Antibody substitutions against pyridoxamine 5'-phosphate oxidase

The target is pyridoxamine 5'-phosphate oxidase: MCPAHGPGPDLAALVGRRLTGVVASWYSHEGERAADPVVVWLRDDRGGCTFVATGSDWCLIVADDRPHADVDLGEWGRLDVRDAPHDTPFAPHLGHPVLAAREEHTPLTGRTALELDFPTGTVRCESWDGDLRLTGTGTPR

The starting antibody Fv, with VH and VL each numbered sequentially: VH: QVQLVQSGAEVKKPGSSVKVSCKASGYTFTKSAISWVRQAPGQGLEWIGGILVKRGRANYNAKFQGRVTITVDKSTTTAYMELSSLRSEDTAVYFCARGRHRPLYGGLDVWGQGTTVTVSS VL: DIQMTQSPSSLSASVGDRVTITCKASQSVIKSLAWYQQKPGKAPKFLIYAASYLASGVPDRFSGSGSGTDFTLTISSLQPEDFATYFCQQHFRAPLTFGQGTKLEIK

In silico complex, binder last:
């Protein structure tokens, strides 16, 4: 079974773009907000917006897409979409260019990880048990 | 590998109840939602409700509120849908389907085989 | 509740044709729109989620587009196995709602 591919940028096309903003969606239910974002959008200095998420088949989606409005899920909680300049491992890399991009694949799932190098360090985005996990160089602790 | 397997067909009298089971395998059950969708003969798909497995929180289509109960048993990785006060118009195929535990960012990616419920006198 | 309206309700087409099916939401669902294929006697098969992402194992002749209220499923070159009924479904807000379906028949 071929893993789903999404529309998305050529990874080489990310190289050289300067990260200018990060937007994240945050899930909350019954007054408790999850500590990690559900998805992120990476804004760049060429007007681009790179969406990083996990798909229904647990792949890592990397695509051109824009942030959406807040969503009320009723009994199942809510999603709040907010600028996140300080709340993700991308924070120290704002204003810096992507120096390199690498991805990992498995035959069953397709893309499972994206690593982005900045002059200030690396961020790894991965699909981990169906959730987005973001880790940076010198990850706290 | 990922599978939802439903209980067998049911023939019921009006006014009775039916309880359909949906056994999940091949994935982490608590990292999902389970929806129930029905399809009357020759008709489209109708969402009955769903449940966030980890928290056990159900959400129902108002059309069925008061007649339907959706539950999970985490130890057997099984979801249940019970529909009471059955009428002839409840005759349908009932499907369970897996959704994301964060329901916005995905559709219903895995479906059970369906359970035919026939309500007749 | 968000109402989903598909167009057309049915169509006839030949193998090799390009087919377009539309889905309109009564209010914005942003991109939270899925498409399913259903053959008689079978459960629906997951095709597309979030308007445009193909599910695993779906051939690339299928594509989805749109945002807000107007969405399109396209089959670029129809194959014999594509004759089925197609449903759109919003996954933006409960209650989850489906379009009424589009039956695609062989001409």
């Amino acid at each position: 079974m071929c893993p789903a591919h999404g529309p998305g940028p050529d990874l080489a096309a990310l190289v050289g773009r300067r990260l200018t903003g990060v937007v994240a969606s945050w899930y909350s239910h019954e007054g408790e907000r999850a500590a990690d974002p559900v998805v992120v959008w990476l804004r760049d200095d060429r007007g681009g917006c790179t969406f990083v998420a996990t798909g229904s088949d647990w792949c890592l989606i990397v695509a051109d897409d824009r942030p959406h409005a807040d969503v009320d899920l009723g009994e199942w909680g809510r999603l709040d979409v907010r600028d996140a300049p300080h709340d993700t491992p991308f924070a120290p890399h704002l204003g810096h260019p992507v120096l390199a991009a690498r991805e990992e694949h498995t035959p069953l799932t397709g893309r499972t990880a994206l690593e982005l190098d900045f002059p200030t360090g690396t961020v790894r985005c991965e699909s981990w048990d169906g959730d987005l996990r973001l880790t940076g160089t010198g990850t706290p602790r | 590998q990922v599978q939802l397997v439903q209980s067998g067909a049911e023939v019921k009298k009006p006014g009775s109840s039916v309880k359909v089971s949906c056994k999940a395998s091949g994935y982490t059950f608590t990292k999902s939602a389970i929806s129930w969708v029905r399809q009357a003969p020759g008709q489209g798909l109708e969402w009955i409700g769903g449940i966030l497995v980890k928290r056990g929180r159900a959400n129902y289509n108002a059309k069925f509120q008061g007649r339907v109960t959706i539950t999970v048993d985490k130890s057997t990785t099984t979801a249940y849908m019970e529909l009471s006060s059955l009428r002839s118009e409840d005759t349908a195929v009932y499907f369970c389907a897996r959704g994301r535990h964060r329901p916005l960012y995905g559709g219903l990616d895995v479906w059970g085989q369906g359970t035919t419920v026939t309500v007749s006198s | 509740d968000i109402q989903m309206t598909q167009s057309p309700s049915s169509l006839s087409a030949s193998v090799g044709d390009r087919v377009t099916i539309t889905c309109k939401a009564s209010q914005s669902v942003i991109k939270s729109l899925a498409w399913y294929q259903q053959k008689p006697g079978k459960a629906p098969k997951f095709l597309i989620y979030a308007a445009s992402y193909l599910a695993s194992g779906v051939p690339d002749r299928f594509s989805g587009s749109g945002s807000g209220t107007d969405f399109t499923l396209t089959i670029s070159s129809l194959q014999p196995e594509d004759f089925a009924t197609y449903f759109c479904q919003q996954h933006f807000r409960a209650p989850l709602t489906f379009g009424q379906g589009t039956k695609l028949e062989i001409k």

All structures and binding effects here are computed, not measured, and may be mistaken.

1. What happens with VH Asn59Leu and VL Ser52Tyr/Tyr53Arg? Result: Predicted affinity falls sharply, and the starting design remains the parent sequence. In it, VH Asn59 lies against target Glu75 and Trp76, VL Tyr53 rests on target Ile61, and VL Ser52 has no stable contact. The variant cannot be placed reliably, so disrupted packing is only a possible cause.

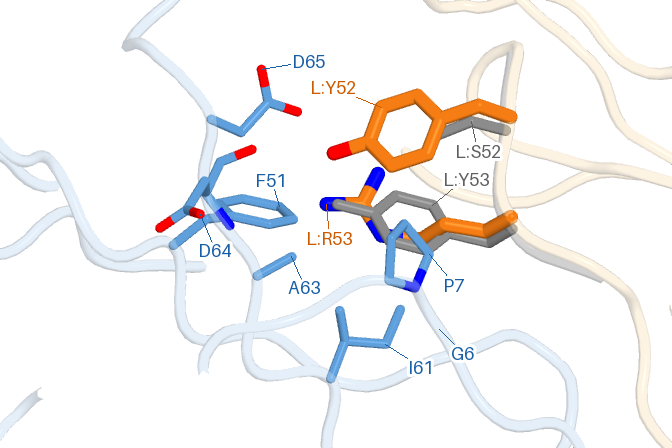
VL Ser52Tyr/Tyr53Arg, laid onto the earlier pose near target Phe51, Ile61 and Asp65, with old side chains gray, new ones orange and target residues blue. Here and below, any dashes link polar atoms that lie close in one sampled model; the text goes by what most predictions agree on, which may be fewer bonds.

2. How does VH Ala33Gly/Arg55Met with VL Tyr53Asn fare? Result: It comes out far behind in the prediction and is dropped. In the parent sequence, VH Ala33 grazes target Trp76, VH Arg55 leans on target His29, and VL Tyr53 covers target Ile61. All three replacements are smaller and may cover less surface, but the new binding geometry is uncertain.

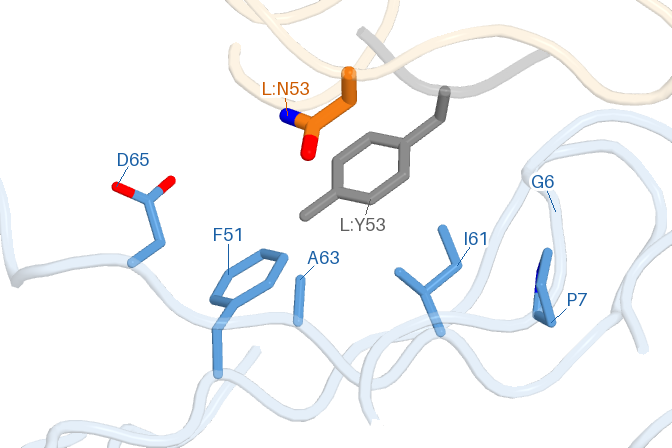
VL Tyr53Asn near target Phe51, Ile61 and Ala63.

3. What does VH Gly50Ser do alone? Result: The substitution is expected to hurt, so glycine stays. This CDR-H2 position only brushes target Trp76. There may be little room for a polar side chain beside that ring, although no dependable model of the variant confirms this.

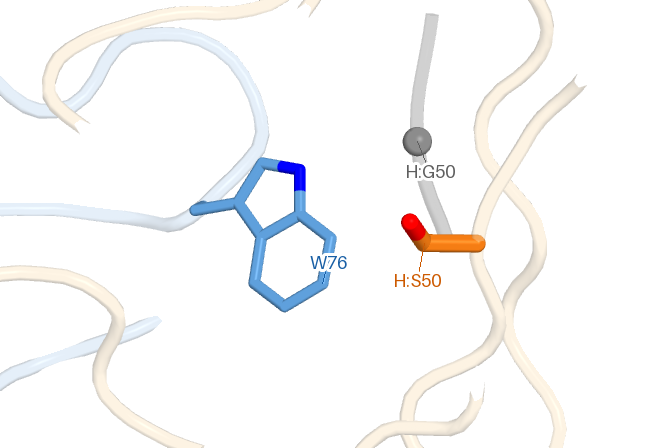
VH Gly50Ser beside target Trp76.

4. What about VH Ala33Gly with VL Lys31Arg/Arg93His? Result: The predicted effect is negative, and the parent sequence stands. VL Lys31 originally forms a salt bridge with target Asp65, while VL Arg93 and VH Ala33 lightly touch target Asp72 and Trp76, respectively. Arginine keeps the charge needed for the bridge, but the variant's placement is unresolved and the contacts do not explain the loss.

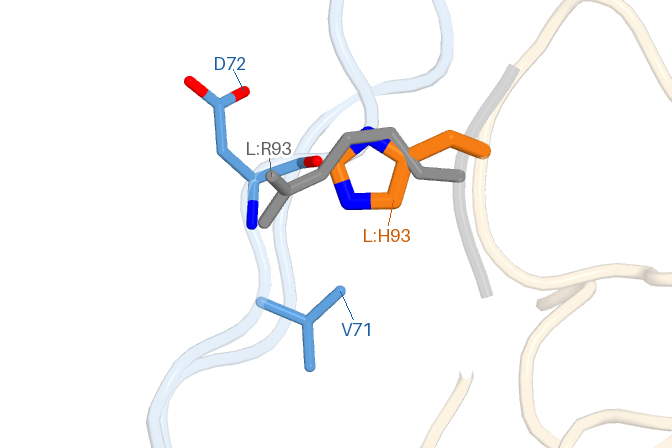
VL Arg93His near target Val71 and Asp72.

5. What follows from VH Arg57Lys with VL Tyr53Phe/Leu96Trp? Result: Predicted affinity rises greatly, and this becomes the parent sequence. In CDR-L3, VL Trp96 reaches target Trp76, where leucine had no lasting contact. VL Phe53 keeps target Ile61 and adds target Phe51 and Ala63, a nonpolar patch. VH Lys57 retains the salt bridge to target Glu75 and the backbone hydrogen bond to target Trp76, but loses the bridge to target Glu30. Elsewhere, VH Tyr27 settles against target Trp58. Added aromatic packing plausibly drives the gain, though no substitution is isolated.

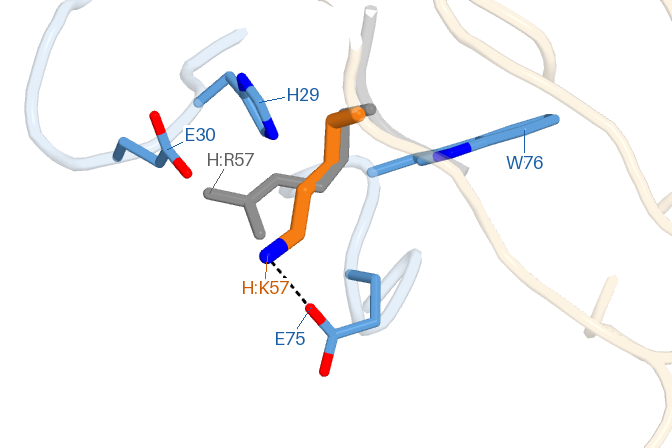
VH Arg57Lys among target His29, Glu30, Glu75 and Trp76.

6. How does VH Arg100Ala/Tyr105His with VL Phe53Tyr compare? Result: It is expected to hurt badly and is not kept. In CDR-H3, VH Arg100 hydrogen bonds to the target backbone at Thr54, Gly55 and Gly130, whereas alanine merely grazes target Ser56. VH Tyr105 hydrogen bonds to target Ser25 and His68 and nestles against target Val38, Val39 and Leu79; histidine makes only faint contacts elsewhere. VL Tyr53 holds just target Ala63. Losing two CDR-H3 anchors is the likeliest explanation.

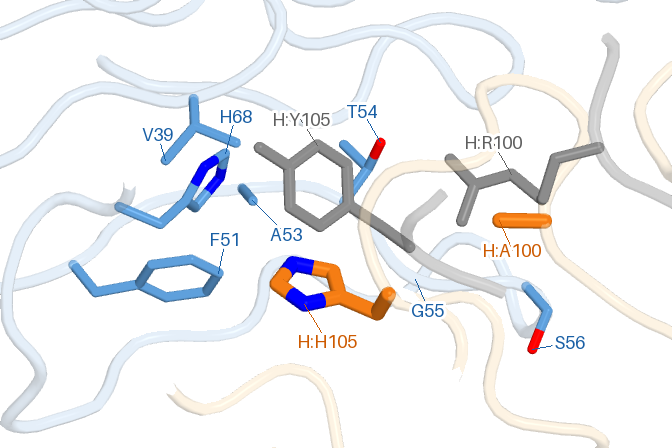
VH Arg100Ala/Tyr105His near target Val39, Thr54, Ser56 and His68.

7. What is the effect of VH Leu52Val/Leu104Arg with VL Ser56His? Result: Predicted affinity falls steeply, leaving the parent sequence in place. Beforehand, VH Leu52 touches target Trp76, VH Leu104 sits against target Val71 and Leu79, and VL Ser56 meets target Asp57. A charged arginine probably suits the nonpolar Val71 and Leu79 poorly, but there is no trustworthy structure to check.

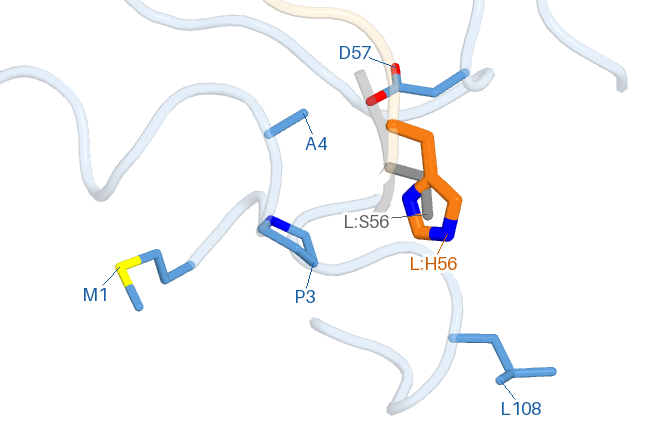
VL Ser56His near target Met1, Pro3 and Asp57.

8. Where does VH Leu104Ile with VL Phe53Tyr/Trp96Tyr land? Result: It comes out ahead in the prediction, and all three substitutions carry forward. VH Ile104 still meets target Val71 and Leu79, and VL Tyr96 keeps a ring against target Trp76. The restored VL Tyr53 holds target Ile61 but gives up target Phe51 and Ala63. Elsewhere, VH Arg55 gains a salt bridge to target Glu30 and VH Lys31 a hydrogen bond to the backbone of target Asp129, while other contacts lapse, including VH Tyr27 with target Trp58. These trades reveal no single cause.

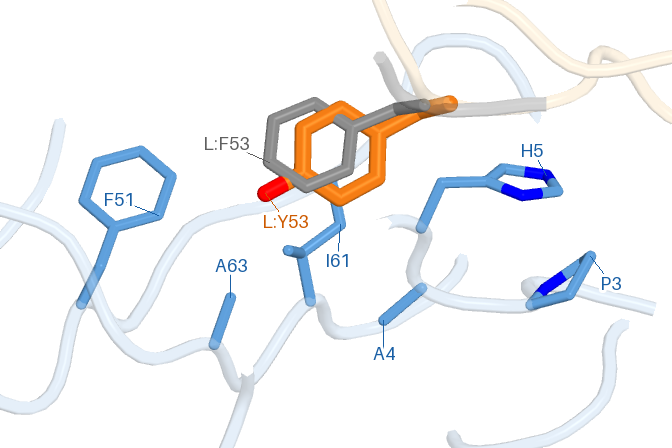
VL Phe53Tyr near target His5, Phe51, Ile61 and Ala63.

9. What does VH Ala33Ile do alone? Result: The predicted effect is positive, and isoleucine joins the parent sequence. Both side chains at this CDR-H1 position contact target Trp76, but the larger one presumably covers the ring more fully. Nearby, VH Tyr27 regains target Trp58 and VH Thr28 hydrogen bonds to target Asp129. The gain comes despite lost salt bridges from VH Arg55 to target Glu30 and from VH Lys57 to target Glu75.

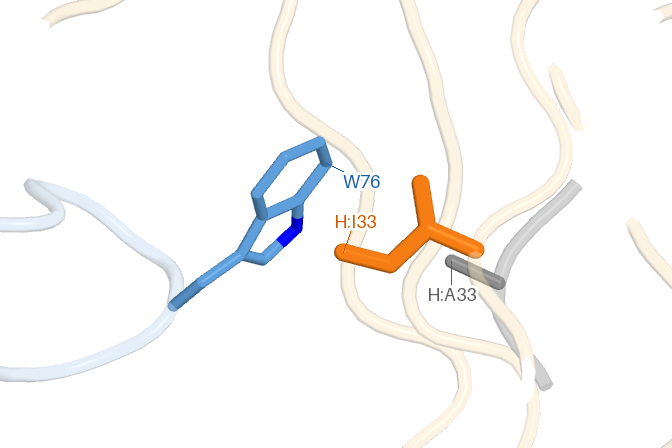
VH Ala33Ile beside target Trp76.

10. How does VH Arg102Tyr fare? Result: Predicted affinity is about unchanged, and arginine stays. Both side chains lie against target Tyr27 and Val38, and tyrosine also reaches target Leu79. New hydrogen bonds to the target backbone appear elsewhere, but salt bridges to target Glu30 and Glu32 disappear, as does the bond from VH His101 to target Asp131. Gains and losses may cancel.

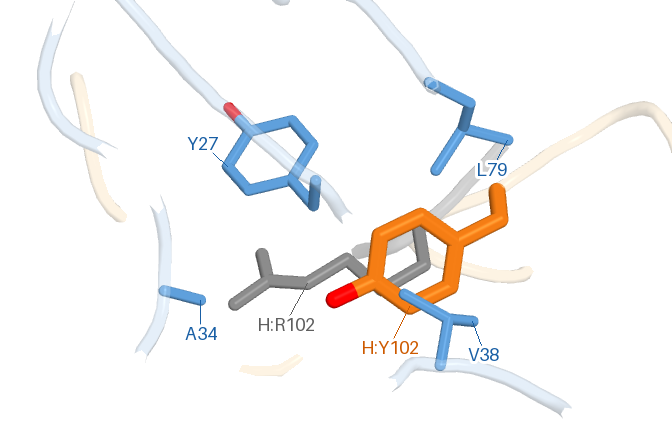
VH Arg102Tyr near target Tyr27, Val38 and Leu79.

11. What happens with VH Lys31Ser/Ile104Leu and VL Ser56Ala? Result: This step comes out far behind in the prediction and is discarded. VH Lys31 forms salt bridges with target Asp129 and Asp131, while the short, neutral serine scarcely reaches the former. VL Ala56 loosens the contact with target Asp57. VH Leu104 keeps target Val71 and Leu79 and adds target His68. Since leucine served in earlier parent sequences, the lost charge pairing is the stronger suspect.

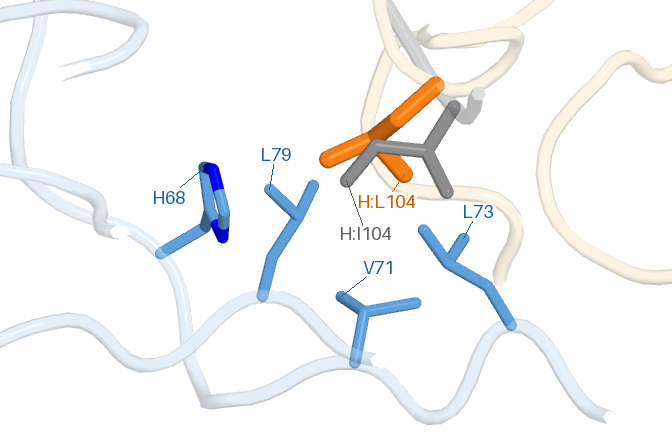
VH Ile104Leu among target His68, Val71, Leu73 and Leu79.

12. What about VL Ala55Gly? Result: The predicted effect is roughly neutral, so alanine is retained. Neither residue at this CDR-L2 position makes a persistent target contact, which may explain the indifference despite some shifting contacts elsewhere.

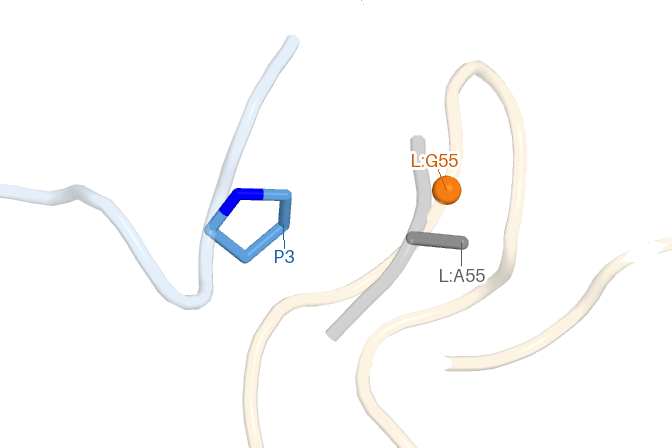
VL Ala55Gly near target Pro3.

13. What follows from VH Tyr27Glu/Ile104Phe with VL Tyr96Val? Result: The set is expected to hurt greatly and is left behind. VH Glu27 abandons target Trp58 and brings a negative charge near target Asp129, which loses its hydrogen bond from VH Thr28. VL Val96 still touches target Trp76, but without a ring. VH Phe104 adds target His68 and Leu73 to its contacts, yet this does not rescue the set. Charge repulsion, reduced aromatic packing or crowding could each contribute.

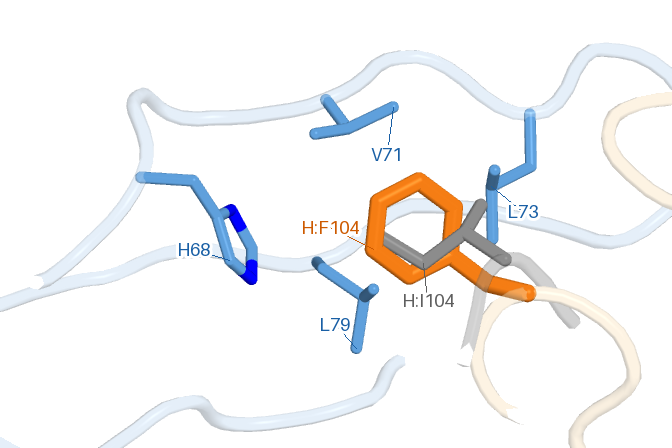
VH Ile104Phe among target His68, Val71, Leu73 and Leu79.

14. How does VH Asn59Tyr/Pro103Tyr with VL Tyr49Met compare? Result: Predicted affinity falls a long way, and the parent sequence is kept. The framework residue VL Tyr49 covers target Gly55, Ser56 and Ile61 and hydrogen bonds to the Ser56 backbone; methionine keeps only Gly55. VH Tyr59 adds a hydrogen bond to the backbone of target Glu75. VH Tyr103 trades target Leu73 for target Val38 and Thr54, while VH Arg100 loses its packing and backbone bond at that threonine. The new ring may displace the arginine, compounding the VL loss.

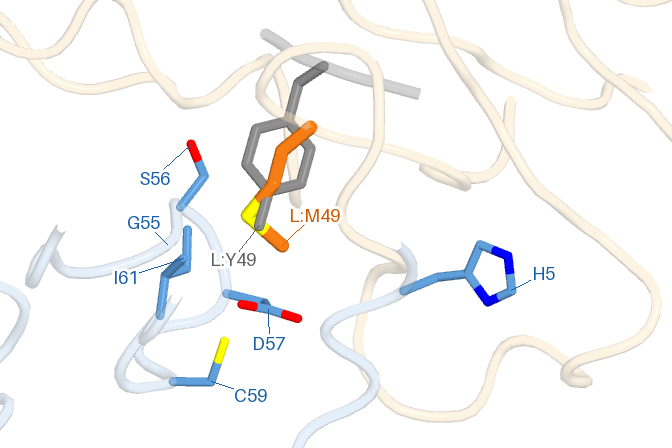
VL Tyr49Met near target Gly55, Ser56 and Ile61.

The best design overall comes from step 9 and is far ahead of the start in the prediction. It carries VH Ala33Ile/Arg57Lys/Leu104Ile and VL Leu96Tyr.

Its sequence: VH: QVQLVQSGAEVKKPGSSVKVSCKASGYTFTKSIISWVRQAPGQGLEWIGGILVKRGKANYNAKFQGRVTITVDKSTTTAYMELSSLRSEDTAVYFCARGRHRPIYGGLDVWGQGTTVTVSS VL: DIQMTQSPSSLSASVGDRVTITCKASQSVIKSLAWYQQKPGKAPKFLIYAASYLASGVPDRFSGSGSGTDFTLTISSLQPEDFATYFCQQHFRAPYTFGQGTKLEIK

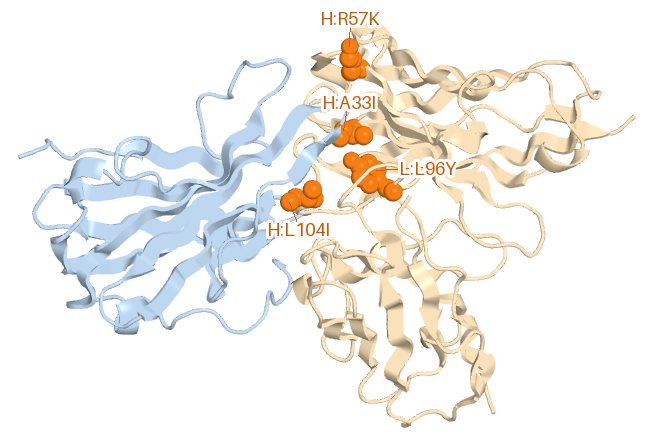
The whole final complex, with the target pale blue, the binder pale orange and side chains that differ from the start as orange spheres.

What does this target want from a binder? The predictions favor nonpolar and aromatic side chains around target Trp76, supplied by VH Ile33, VH Leu52 and VL Tyr96; only the isoleucine's benefit is isolated. In CDR-H3, they favor VH Arg100 bonding to the target backbone, an aliphatic VH residue 104 against target Val71 and Leu79, and VH Tyr105 for both packing and hydrogen bonds. Positive charge suits the acidic sites, with VH Lys31 facing target Asp129 and Asp131 and VL Lys31 facing target Asp65. Rings at VL 49 and 53 cover target Ile61.

The predictions disfavor serine at VH 50. With less certainty, because the substitutions come in groups, they also disfavor shortening the CDR-H3 anchors, removing the charge at VH 31, placing an acid at VH 27, putting arginine or phenylalanine at VH 104, and removing the rings at VL 49, 53 or 96.